Client: The target is a DUF5666 domain-containing protein from Actinomadura: MKRKDGFHLATWQRGKITAVSATGVTVRSDDGVSWTWTSDGKTRVRKNGEKSSLKGLASGDQVLVAGERSGGTRTARLIRVPKHR

The starting nanobody, numbered sequentially along its chain, is: QVQLVESGGGLVQPGGSLRLSCAASGFTLSRYVAAWFRQAPGKEREGVSWLSKSGRSATYVDSVKDRFTISRHNANNTVYLQMNMLKPEDTAIYYCAAGPDLDDDDDDNDGLYWGQGTQVTVSS

The predicted pose of the binder on its target:
């Protein structure tokens, strides 16, 4: 309940989107690990510094995903396609 | 040469204590949530503790609550994990991490940094 007032227990992934669906994204990090992240109404999507949605994401996008893990489910709280560095 | 470097791991008896240190170089750690993760043999890496950018708000997984304390010294670009009352199940490689604040919509920071890990072994 109070675990969300500044940050929370999170899992983080940086990688490349390999699949986008109506309910989430699959991301492959450079070490070859692929994780599928579920999106819900609380998931924030940002692309190039702008607010976006799952529909604004594409295979090939480099992303930072952060969220919560419960059992075998990873729920995204943030999906961010950063500005190119 | 951006990096996080952990130190302070080692072999300790059950009930003992260790203090892990994590020094950041090449970037400003105070712009990030600091965290410790650990990976035991045969298990996935799991989060242990997270600390707000200011150092005023900390979160712990239940298994380490009241035994571990995360802290940071932003002027020294360093984060710490004080581990007390250690148990054999705390045996793992411990990783320092720095990442974005999930609860700050205005945080445009896209950095995610990991250390190389330090081994902690709790054995009788």
């Amino acid at each position: 309940m109070k675990r969300k007032d500044g940050f929370h227990l999170a899992t983080w992934q940086r990688g490349k989107i390999t699949a986008v669906s109506a309910t989430g994204v699959t991301v492959r990090s450079d070490d070859g690990v692929s994780w599928t992240w579920t999106s819900d109404g609380k998931t924030r999507v940002r692309k190039n510094g702008e607010k976006s949605s799952l529909k604004g994401l594409a295979s090939g996008d480099q992303v930072l995903v952060a969220g919560e893990r419960s059992g075998g489910t990873r729920t995204a709280r943030l999906i961010r396609v950063p500005k190119h560095r | 040469q951006v990096q996080l470097v952990e130190s302070g791991g080692g072999l300790v008896q059950p009930g003992g204590s260790l203090r892990l240190s994590c020094a950041a170089s090449g970037f400003t750690l105070s712009r990030y949530v600091a965290a410790w993760f650990r990976q035991a043999p045969g298990k996935e890496r799991e989060g242990v503790s997270w600390l707000s950018k200011s150092g005023r708000s900390a979160t712990y997984v239940d298994s380490v609550k009241d035994r571990f304390t995360i802290s940071r010294h932003n002027a020294n670009n360093t984060v710490y994990l004080q581990m007390n009352m250690l148990k054999p199940e705390d045996t793992a490689i411990y990783y320092c991490a720095a990442g974005p604040d999930l609860d700050d919509d205005d945080d445009d920071n896209d950095g995610l940094y990991w250390g190389q890990g330090t081994q902690v072994t709790v054995s009788s």

Consultant: Every structure and binding effect discussed here is computed rather than measured.

Client: What does Y113Q do in the binder's CDR3?

Consultant: The calculation is indifferent to it. Neither tyrosine nor glutamine holds a steady contact with the target. Binder W50 gains packing on target H8, and binder D108 a salt bridge to target K83, without a net benefit. The starting design remains the incumbent, meaning the best so far.

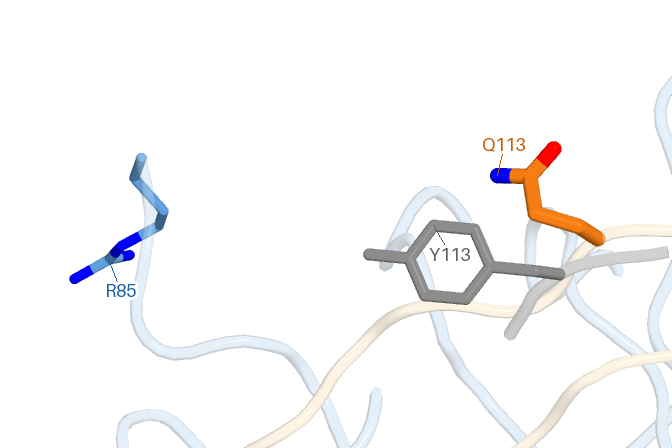
Y113Q near target R85, with the old side chain gray, the new one orange and target residues blue. Here and below, any dashes link polar atoms that lie close in one sampled model; the text goes by what most predictions agree on, which may be fewer bonds.

Client: And P100Y, in the same loop?

Consultant: This mutant comes out level with the incumbent and is not kept. Proline packs on target L64, whereas tyrosine packs on A66 and makes a backbone hydrogen bond to W12. The position seems able to accommodate a large ring.

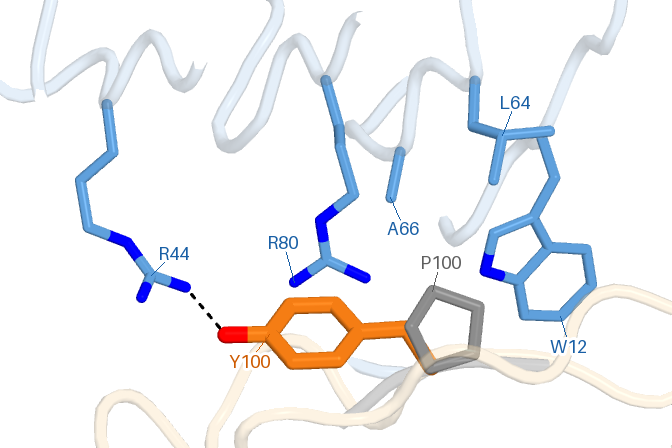
P100Y with target W12, R44, L64, A66 and R80.

Client: How does G111A fare?

Consultant: It is neither favored nor disfavored, so G111 stays. This CDR3 glycine grazes target R14, and alanine only brushes L64. The added methyl apparently finds little to hold.

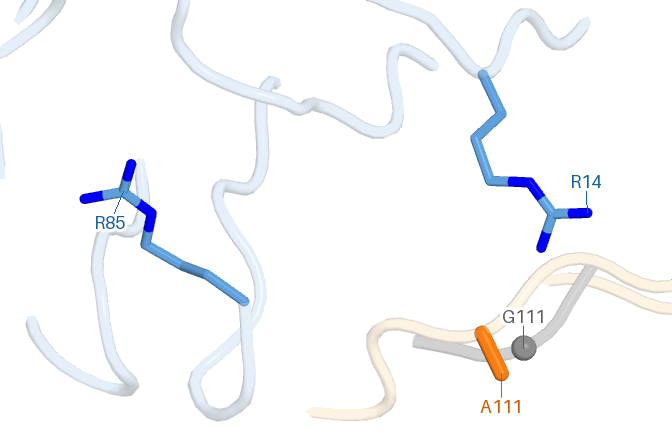
G111A with target R14 and R85.

Client: What about the same substitution earlier in CDR3, G99A?

Consultant: Again the calculation sees no real difference, and the incumbent stands. Glycine hardly reaches target W12, while alanine packs on L9 in a shifted pose. Binder A35, A97 and L112 lose W12, but binder R45 picks it up and F37 gains target L9 and A10. The gains and losses may cancel.

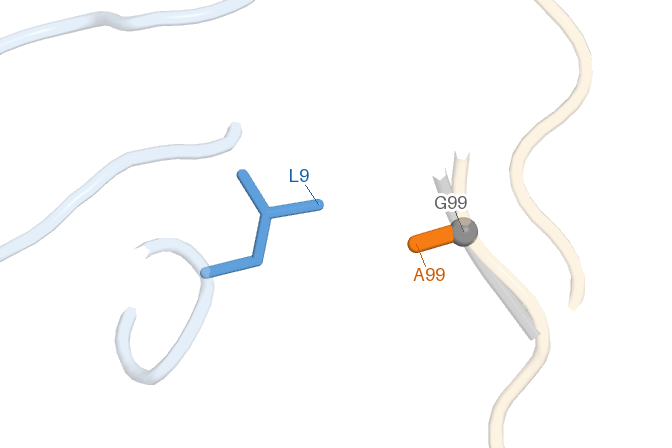
G99A with target L9, the old binder overlaid on the new pose.

Client: What happens with D107W?

Consultant: The calculation strongly favors it, and it becomes the incumbent. The CDR3 aspartate makes a backbone hydrogen bond to target R80, whereas tryptophan packs on R46 and G49. A broad ring can lie along an arginine side chain, which plausibly offers more than one more charge in an acidic loop. Binder S57 and D101 also gain packing on target F7 and G6, and binder P100 a backbone hydrogen bond to W12.

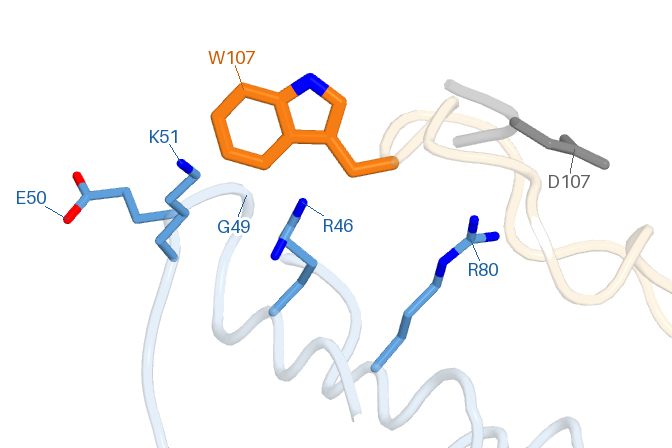
D107W with target R46, G49, E50, K51 and R80, the old binder overlaid on the new pose.

Client: How does L102I compare with that?

Consultant: It is disfavored and dropped. In CDR3, leucine makes a backbone hydrogen bond with target G6 and packs on G6, A10, A66, G67, E68 and R77. Isoleucine keeps all of these except A10, and binder T59 loses its hydrogen bond to target H8. Branching nearer the backbone may fit this site less well.

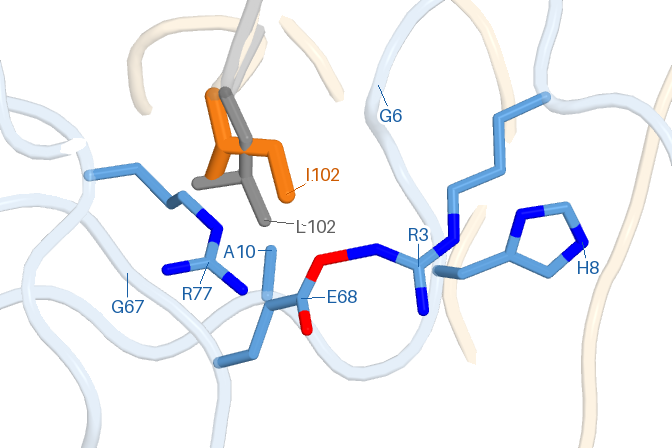
L102I with target R3, G6, H8, A10, G67, E68 and R77.

Client: And L112T, toward the end of CDR3?

Consultant: That mutant is heavily disfavored by the calculation, so leucine stays. It packs on target W12, Q13, R14 and L64, with a backbone hydrogen bond to R14. With threonine, no reliable complex is predicted. A smaller, more polar side chain probably covers this patch poorly.

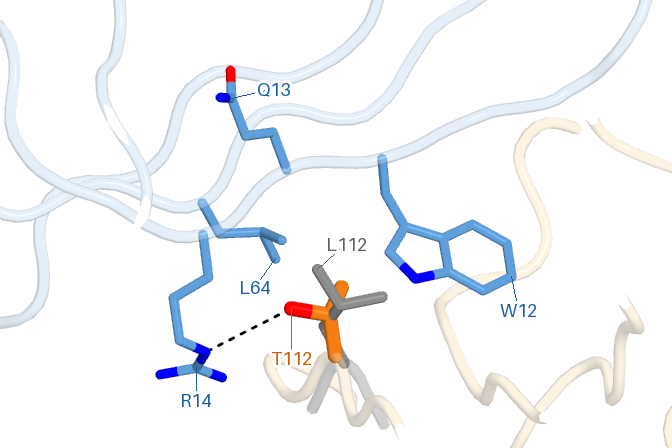
L112T with target W12, Q13, R14 and L64.

Client: What does A35L do in CDR1?

Consultant: It is sharply disfavored and not adopted. Alanine packs on target W12, and with leucine the model cannot settle on a binding arrangement. The likely explanation is too little room beside that tryptophan.

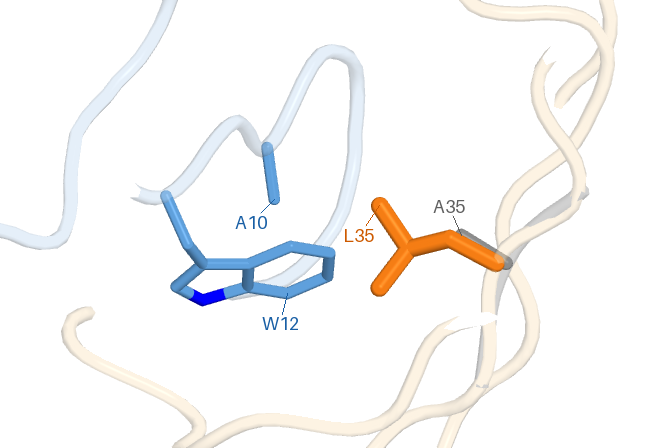
A35L with target A10 and W12, overlaid on the earlier pose.

Client: What about L112I?

Consultant: The calculation favors it, making it the new incumbent. Isoleucine keeps the packing on target W12, Q13 and L64 and the backbone bond to R14, though not the packing on R14. Binder R45 gains a salt bridge to target D31 and packing on W35, and binder W107 reaches L64. Meanwhile binder T59, D101 and D106 lose contacts with target H8, G6 and R80, respectively. Since threonine is branched like isoleucine, hydrophobic bulk seems to be what separates them.

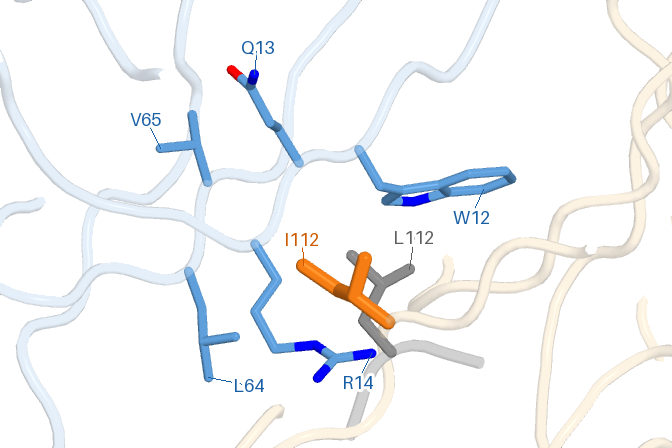
L112I with target W12, Q13, R14, L64 and V65.

Client: How does P100S turn out?

Consultant: It is strongly disfavored, and proline is retained. P100 now packs on target W12 and hydrogen-bonds to it through the backbone, while the serine mutant has no dependable pose. Tyrosine is tolerated in the starting design, so lost packing surface may matter more than lost rigidity.

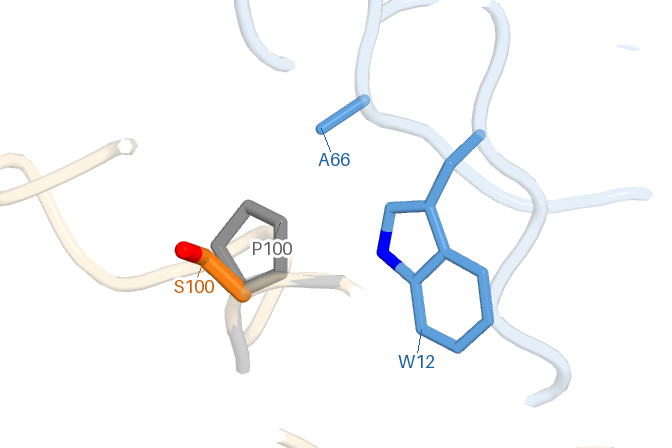
P100S with target W12 and A66, overlaid on the earlier pose.

Client: And its neighbor, with G99S?

Consultant: The calculation disfavors this by a wide margin, so G99 stays. Glycine only skims target W12, yet serine leaves the binder without a credible placement. Even alanine shifts the starting design's pose, which suggests a cramped spot where a hydroxyl is harder still to accommodate.

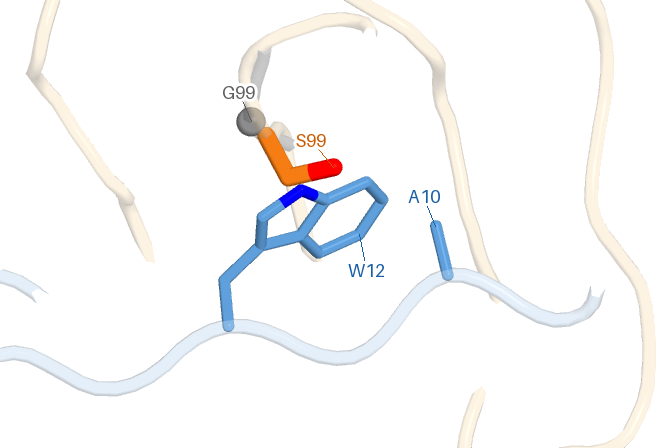
G99S with target A10 and W12, overlaid on the earlier pose.

Client: What comes of D103G?

Consultant: It is favored and joins D107W and L112I in the incumbent. This CDR3 aspartate forms a salt bridge with target R77 in the starting design, but by now has no lasting contact. Glycine lightly touches target G6, while binder T59 regains its hydrogen bond to H8 and D101 its packing on G6. Shedding an idle charge and adding flexibility may help the loop settle.

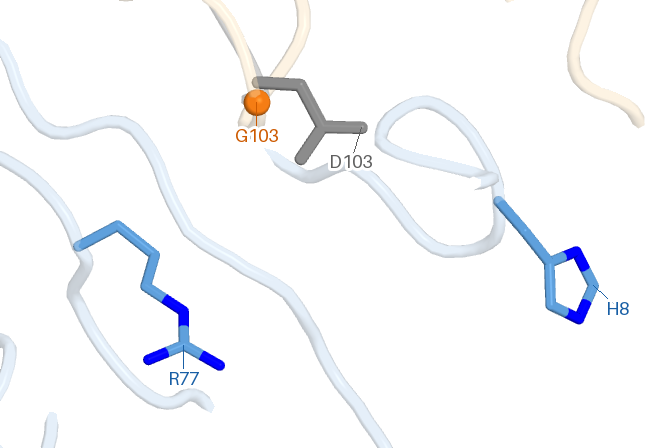
D103G with target H8 and R77.

Client: Does A98V change anything?

Consultant: The calculation rates it about even, and it is not carried forward. Both residues sit at the base of CDR3 and scarcely touch target W12. Binder W107 gains packing on target A66, to no evident advantage.

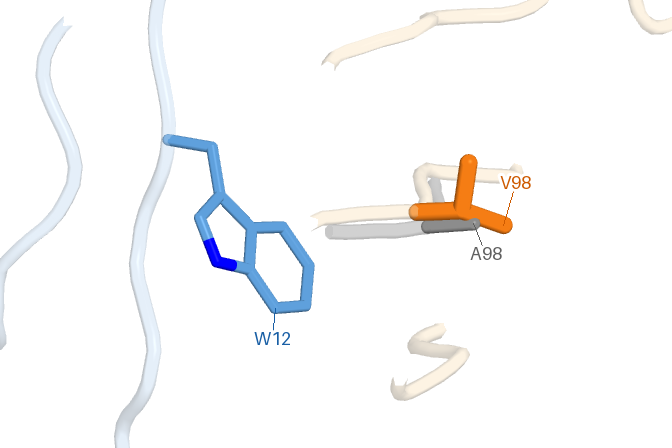
A98V with target W12.

Client: What about W107G?

Consultant: It is disfavored, so tryptophan remains. In the incumbent, the ring packs on target R44 and L78, and the backbone hydrogen-bonds to R80. Glycine keeps only that bond, which points to the ring's packing as the useful part.

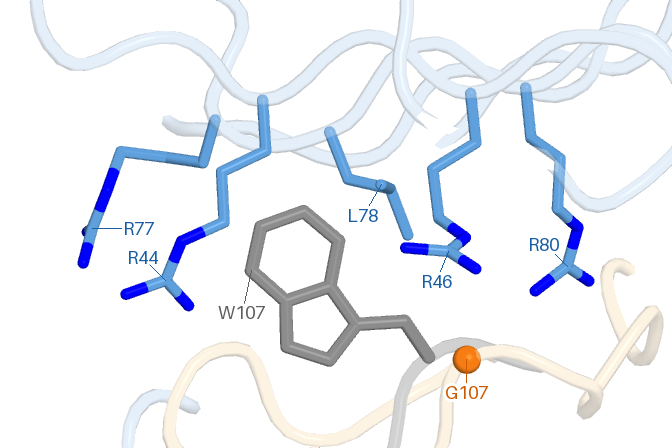
W107G with target R44, R46, R77, L78 and R80.

Client: And W50K, in CDR2?

Consultant: The calculation strongly disfavors it, leaving the incumbent unchanged. Tryptophan packs along target F7, H8, L9 and A10 and hydrogen-bonds to the A10 backbone. Lysine keeps only the packing on F7 and A10. The pose moves, binder V33 and S52 lose F7, and binder R45 loses target W35. A thin, charged chain seems a poor substitute for a flat platform under this stretch.

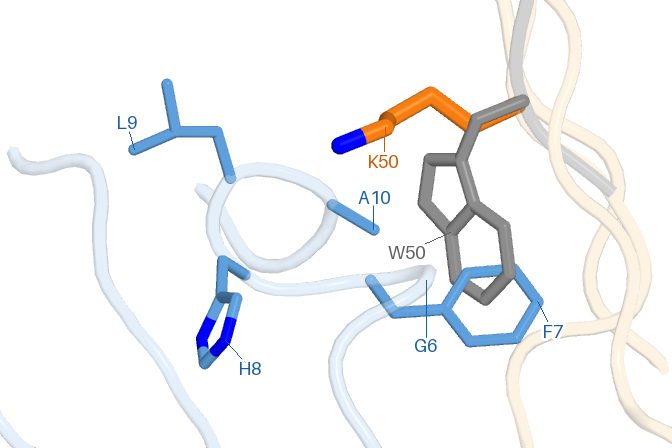
W50K with target G6, F7, H8, L9 and A10, the old binder overlaid on the new pose.

Client: How does D110Q fare?

Consultant: It is heavily disfavored and set aside. This CDR3 aspartate forms a salt bridge with target R80, packs on L64 and makes a backbone hydrogen bond to R14. Glutamine yields no trustworthy complex. It is longer and neutral, so losing the charge pair is a plausible cause.

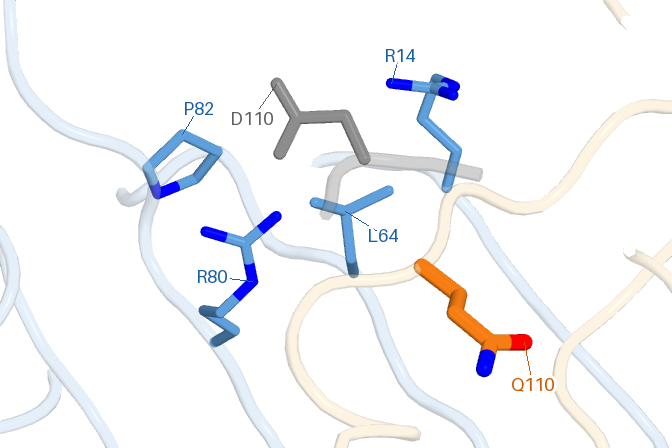
D110Q with target R14, L64, R80 and P82, overlaid on the earlier pose.

Client: And D108Y, nearby?

Consultant: That one is disfavored by the calculation, so D108 stays. Aspartate brushes target R46 and R80, and tyrosine only R80. Binder W107 gains packing on R80, while binder T59 loses packing on F7. These small changes do not clearly explain the result, though negative charge may suit the nearby arginines.

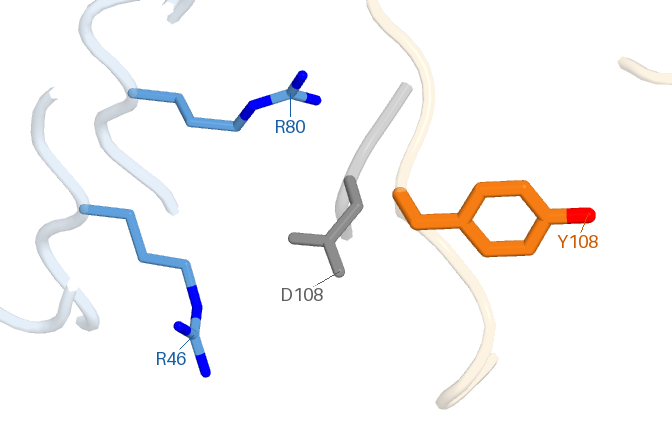
D108Y with target R46 and R80.

Client: What does L102R do?

Consultant: It is strongly disfavored and not kept. Leucine packs on target R3, G6, A10, A66, G67 and E68, with its backbone bonded to G6. With arginine, the prediction finds no convincing pose. A long, charged chain probably suits this snug site poorly, despite E68 nearby.

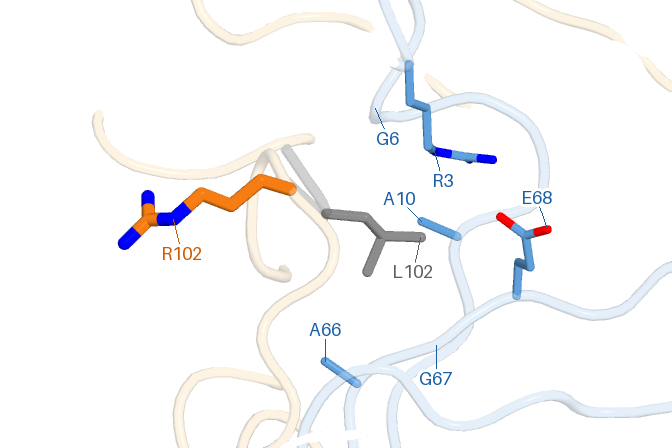
L102R with target R3, G6, A10, A66, G67 and E68, overlaid on the earlier pose.

Client: Which design comes out best overall?

Consultant: The one carrying D103G+D107W+L112I, which the calculation strongly favors over the start and models with a confident interface: QVQLVESGGGLVQPGGSLRLSCAASGFTLSRYVAAWFRQAPGKEREGVSWLSKSGRSATYVDSVKDRFTISRHNANNTVYLQMNMLKPEDTAIYYCAAGPDLGDDDWDNDGIYWGQGTQVTVSS

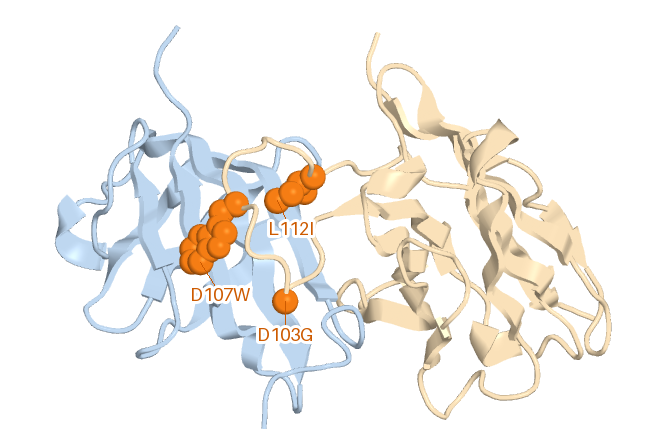
The final complex, with the target pale blue, the binder pale orange and side chains that differ from the start as orange spheres.

Client: So what does this target want from a binder?

Consultant: The predictions favor close packing around target W12, supplied by a small binder A35, P100 and a bulky hydrophobe at 112, with isoleucine preferred to leucine. They favor binder W50 along target F7 to A10, leucine at 102 against target A10 and A66 to E68, and tryptophan at 107 against target R44 and L78.

Charge appears most useful where it has a partner. Binder D110 pairs with target R80, and the untested framework residues E44 and R45 pair with target R69 and R74, and with D31, respectively. At binder 103, where aspartate has lost its partner, glycine is preferred.

The calculations argue against extra bulk at binder 35, small polar residues at 99, 100 or 112, positive side chains at 50 or 102, and giving up the aspartates at 108 and 110.